Interviewer: What is the target, and where is its site?

Designer: It is a UPF0175 family protein from a Chloroflexota bacterium. The site is mostly helical and includes the C-terminal end of the sequence.

Interviewer: The target sequence is: MIEQWQLNQVVKLSQQQPDLVSRAFDDFFHAHNDLWYAVVVGAYLDREINLGRAAELLGLSRAELQKRFATQGIPLRLGAQDIQDARAELQAIESWRQL

The starting antibody Fv, numbered sequentially along each chain, is: VH: QVQLQQPGAELVKPGTSMKLSCKASGYTFTDDPMHWVKQRPGQGLEWIGMINPDTGKTKYNENFKSKATLTVDKSSSTAYMQFSSLTSEDSAVYYCVRLHLSTGTGIIALDYWGQGTTLTVSS VL: DIVLTQSPASLAVSLGQRATISCRASESAVLSGVELLHWYQQKPGQPPKLLIFRASRLASGIPVRFSGSGSRTDFTLTINPVEADDVATYYCHQLARLPTTFGSGTKLEIK

How are edits judged?

Designer: Each variant is compared with the parent, the best design so far. Every structure and effect on binding is computed rather than measured.

Interviewer: Is the light L95F variant worse at binding than the parent?

Designer: Yes, it is predicted to be worse. This CDR-L3 side chain becomes a bulkier aromatic, but neither design docks reliably, so contacts cannot explain the decline.

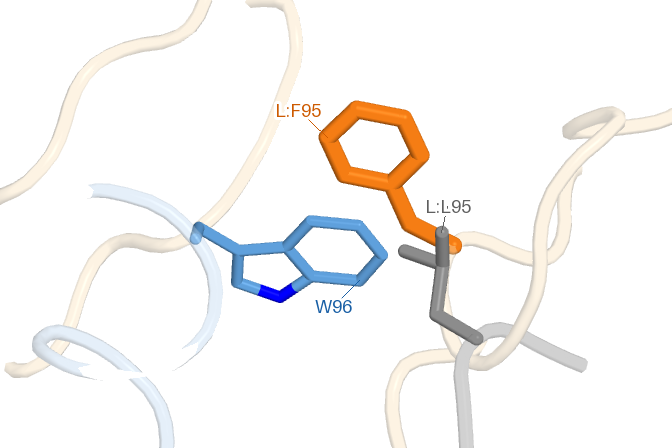
Light L95F beside target W96, with the old side chain gray, the new one orange and the target blue. Dashes in these pictures mark polar contacts in a single prediction; the discussion ignores those that don't recur across predictions.

Interviewer: Should I expect heavy G104S/G106K to boost binding?

Designer: No, expect little change. A pose does emerge, with CDR-H3 K106 forming a salt bridge to target E89 and S104 making no lasting contact. That charge pair brings no evident gain, and the parent stays.

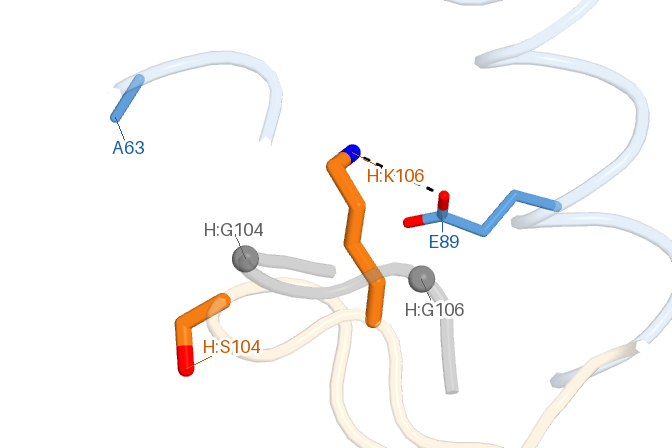
Heavy G104S/G106K with target A63 and E89.

Interviewer: Which binds more tightly, heavy G104A/light L31N or the parent?

Designer: Neither; they look equivalent in the prediction. Heavy A104 only grazes target A63, while light N31, in CDR-L1, brushes target A92, S95 and W96. Neither edit is kept.

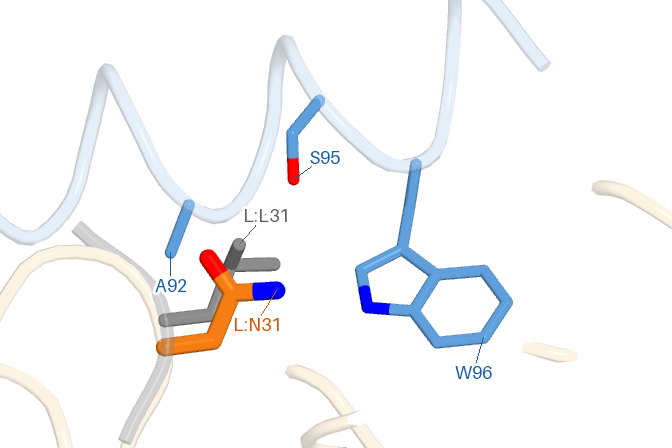
Light L31N with target A92, S95 and W96.

Interviewer: What's the verdict on heavy T103P/light V34R?

Designer: Unfavourable, with weaker predicted binding. Proline restricts the CDR-H3 backbone and arginine adds bulk and charge to CDR-L1, but there is no dependable pose, and either could be responsible.

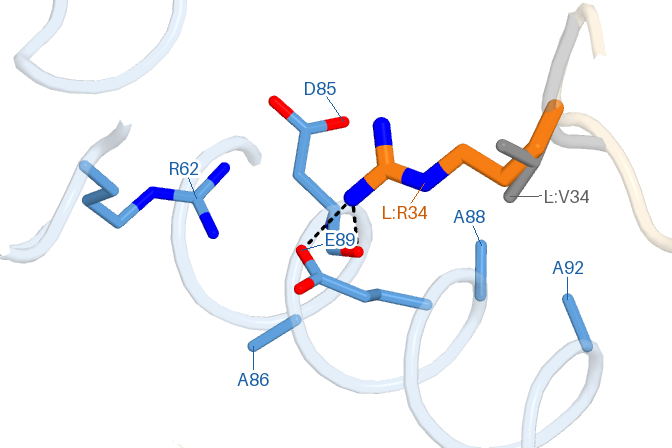
Light V34R with target residues including A88, E89 and A92.

Interviewer: Does heavy L99E/light L31K compromise binding?

Designer: Yes, it is predicted to. Two loop leucines become charged, which may remove useful hydrophobic surface, though the placement is too uncertain to tell. The starting design remains the parent.

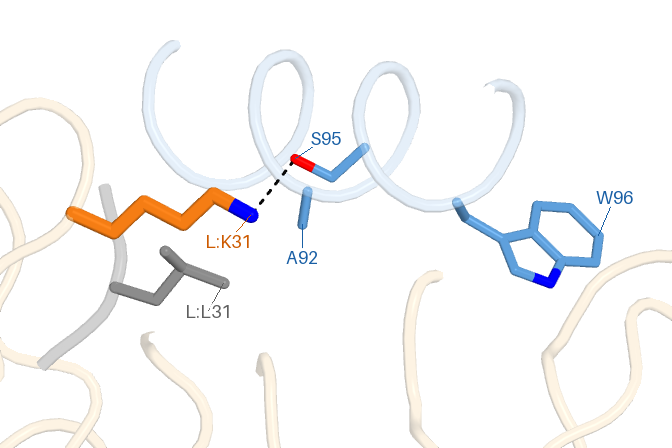
Light L31K with target A92, S95 and W96.

Interviewer: Is light S32T/L58R worse at binding than the parent?

Designer: No, it is predicted to be better, and it becomes the parent. The complex now has a defined pose. In CDR-L1, T32 hydrogen-bonds to the backbone of target A88 and A92 and rests against Q91. In CDR-L2, R58 hydrogen-bonds to the backbone of the target's own L58, and its main chain bonds to that of target G59. Both plausibly help anchor the light chain, but their contributions cannot be separated here.

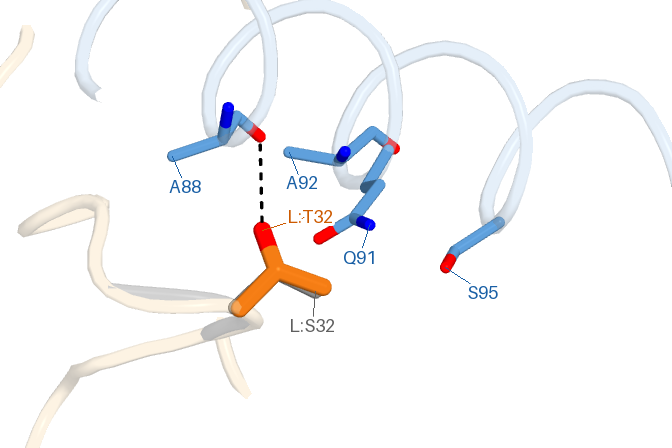
Light S32T with target A88, Q91, A92 and S95.

Interviewer: Should I expect heavy G104S/light L98G to boost binding?

Designer: No, expect about the same, so the parent stands. Heavy S104 skims target A63 as glycine does. Light G98, in CDR-L3, gives up leucine's contact with target W96, and heavy H35 also loses that tryptophan. Light T32 and V34 lose contacts with target A92. Heavy L101 gains one with target I93, but whether that compensates is unclear.

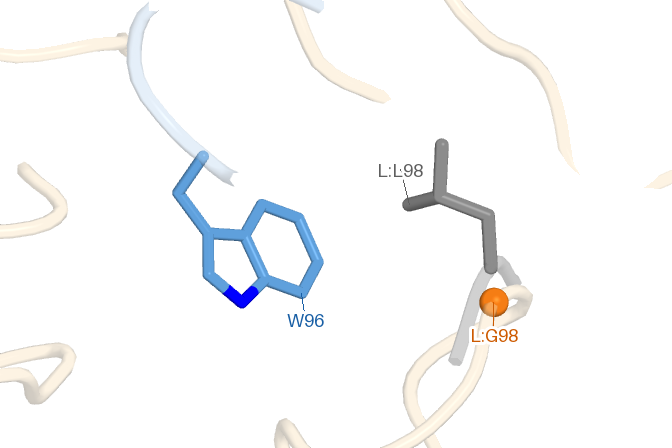
Light L98G with target W96.

Interviewer: Compare heavy L101R/light L98Y with the parent: which binds more tightly?

Designer: The parent, by a wide predicted margin. There, both leucines lie against target W96, and heavy L101 also contacts target R97. The variant has no reliable pose. Arginine might repel R97, or tyrosine might crowd W96.

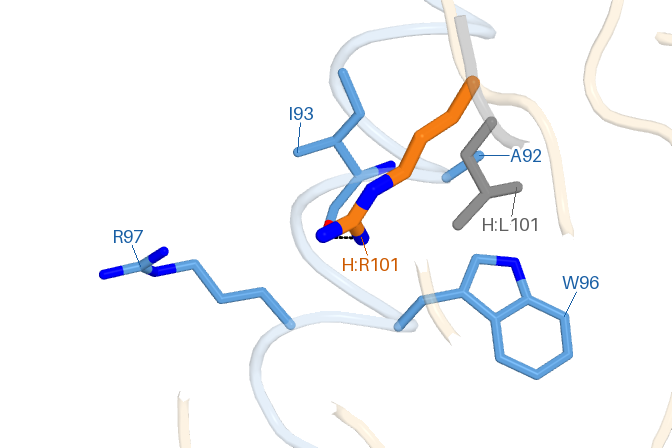
Heavy L101R with target A92, I93, W96 and R97.

Interviewer: What's the verdict on heavy T103S/G106S?

Designer: Very favourable: predicted binding improves greatly, and both edits carry forward. Heavy G106 hardly reaches target E89, whereas S106 sits against it and forms a hydrogen bond. Heavy 103 stays in glancing contact. Elsewhere, heavy L101 gains target I93, light F53 gains target S61, and light V34 shifts from target A92 to E89. A hydroxyl meeting a carboxylate is an appealing explanation, though no variant isolates it.

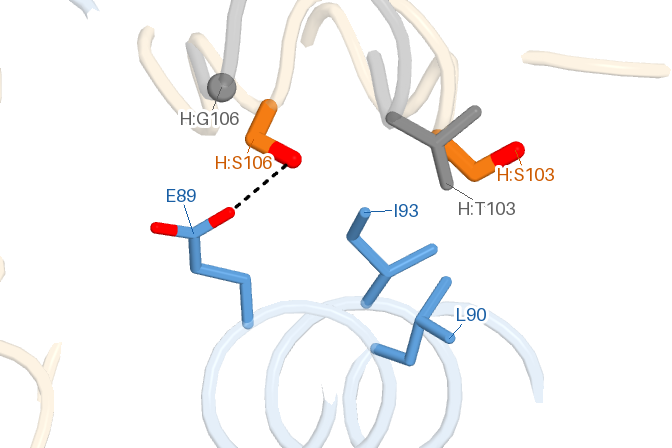
Heavy T103S/G106S with target E89, L90 and I93.

Interviewer: Does light S56I compromise binding?

Designer: Yes, severely, in the prediction. This CDR-L2 serine lightly touches target E56, G59 and L60. Isoleucine presses on E56, and light R58 loses its packing against target G59. A branched hydrophobe probably fits poorly beside that acid and disturbs the loop.

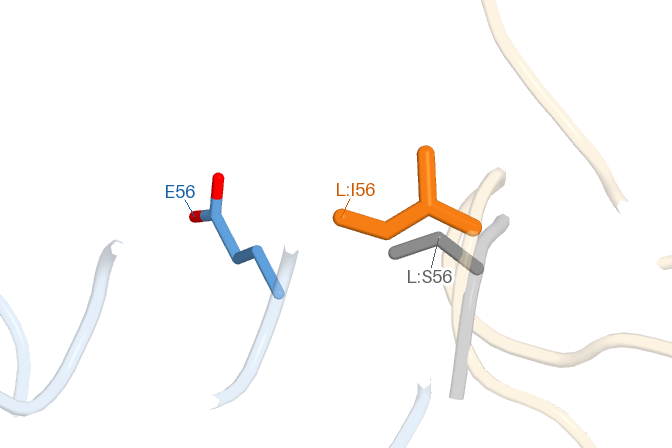
Light S56I with target E56.

Interviewer: Is heavy L101Y worse at binding than the parent?

Designer: Yes, it is computed to be far worse. Tyrosine still contacts target I93, W96 and R97, but this position and heavy N52 both lose their hydrogen bonds with R97. Heavy S106 and light V34 also stop packing against target E89. The larger ring may push its neighbours out of position, despite new contacts elsewhere.

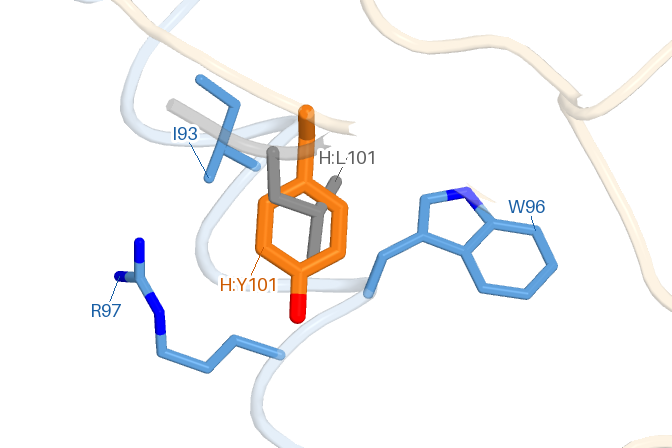
Heavy L101Y with target I93, W96 and R97.

Interviewer: Should I expect light R58V to boost binding?

Designer: No, expect a steep decline. Valine keeps the main-chain bond and packing with target G59, but cannot replace arginine's hydrogen bond to the backbone of target L58. Light F53 and R57 also lose target S61. This suggests the arginine side chain helps hold CDR-L2 in place.

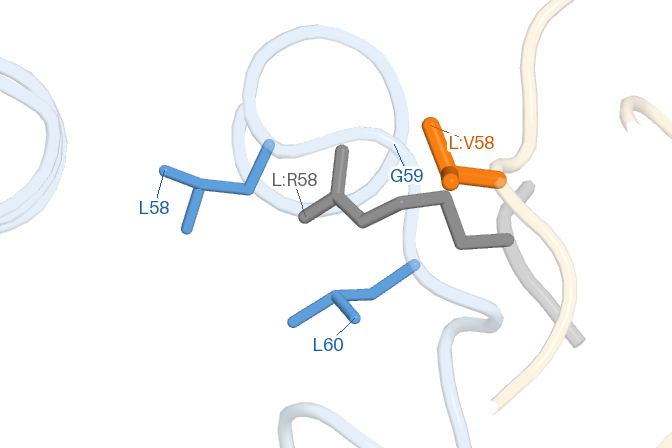
Light R58V with target L58, G59 and L60.

Interviewer: Which binds more tightly, light R57V or the parent?

Designer: The variant does, as modelled, and it becomes the parent. Valine lies against target L60 and S61 just as arginine does. Some packing by heavy L101 and light F53 and R54 disappears, so contacts alone don't explain the gain. Perhaps a compact, uncharged side chain does the same job with less flexibility to lose.

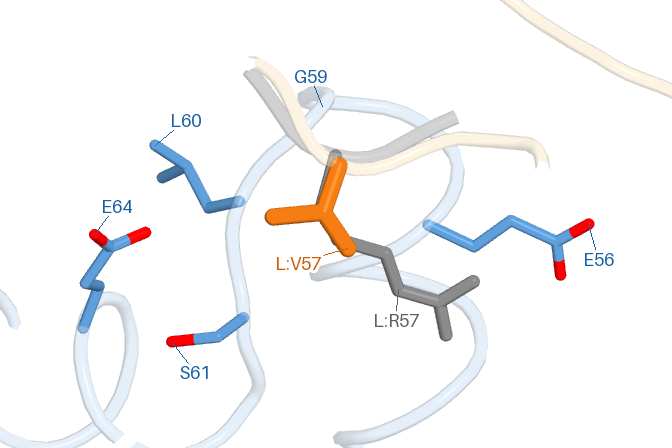
Light R57V with target residues including L60, S61 and E64.

Interviewer: What's the verdict on heavy L101I/light R54K?

Designer: Unfavourable, with weaker binding expected. Heavy I101 retains target W96 and R97, adding a backbone hydrogen bond to the latter, and light K54 preserves the CDR-L2 salt bridge with target E89. Light R58 does lose packing against target G59. Exact shape may matter, but neither edit can be singled out.

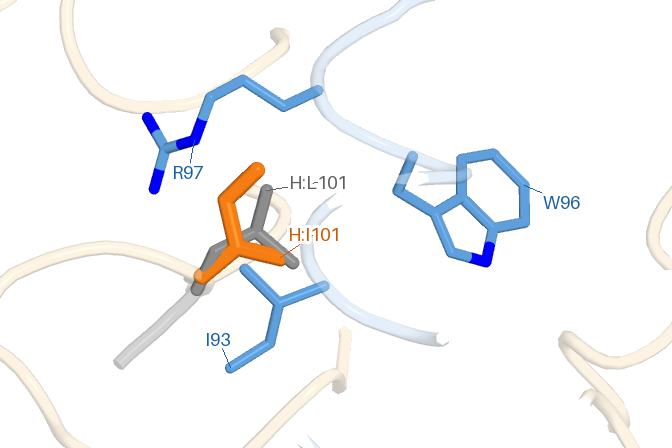
Heavy L101I with target I93, W96 and R97.

Interviewer: Does light V30I compromise binding?

Designer: No, it is predicted to roughly match the parent. Neither side chain at this CDR-L1 position steadily engages the target, and the edit is not kept.

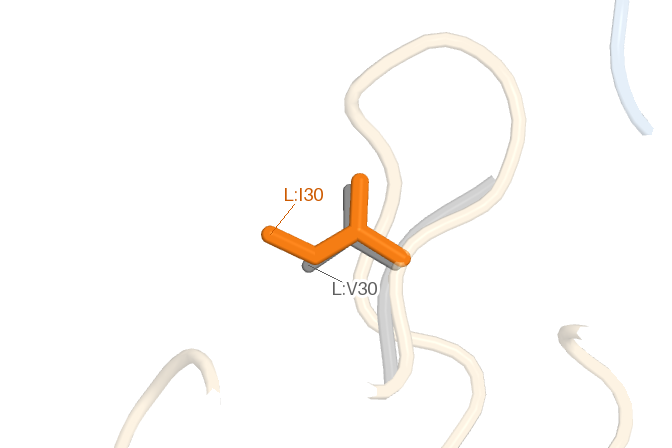
Light V30I, with no target residue near enough to draw.

Interviewer: Which design is best overall?

Designer: The one carrying heavy T103S/G106S and light S32T/R57V/L58R. It is predicted to bind far better than the start, with moderate confidence in its interface.

Its sequence is: VH: QVQLQQPGAELVKPGTSMKLSCKASGYTFTDDPMHWVKQRPGQGLEWIGMINPDTGKTKYNENFKSKATLTVDKSSSTAYMQFSSLTSEDSAVYYCVRLHLSSGTSIIALDYWGQGTTLTVSS VL: DIVLTQSPASLAVSLGQRATISCRASESAVLTGVELLHWYQQKPGQPPKLLIFRASVRASGIPVRFSGSGSRTDFTLTINPVEADDVATYYCHQLARLPTTFGSGTKLEIK

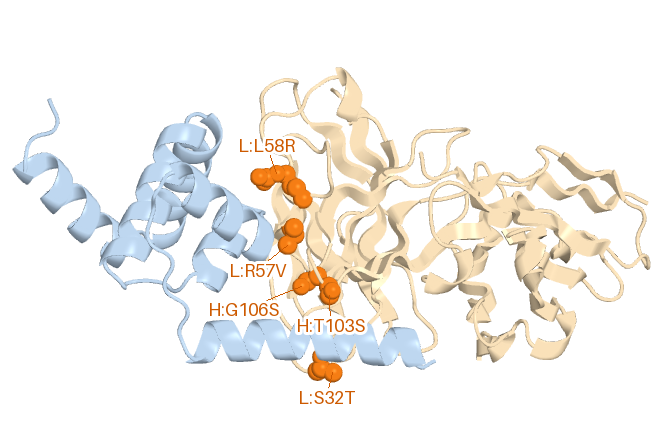
The final complex, with the target pale blue, the binder pale orange and the changed side chains as orange spheres.

Interviewer: What does this target want from a binder?

Designer: The predictions favour a largely hydrophobic surround for target W96, supplied by heavy H35, M50, L99 and L101 and light L95 and L98, although L98 appears dispensable. Along the same helix, they favour polar partners: heavy S106 and light R54 for target E89, light T32 for the backbone of target A88 and A92, and heavy N52 for that of target R97.

Against target L58 to S61, they favour a small serine at light 56, a compact valine at light 57 and a hydrogen-bonding arginine at light 58.

They argue most directly against isoleucine at light 56, valine at light 58 and tyrosine at heavy 101. Every variant replacing heavy L101 fares worse, though only the tyrosine appears on its own, so leucine remains the favoured choice there.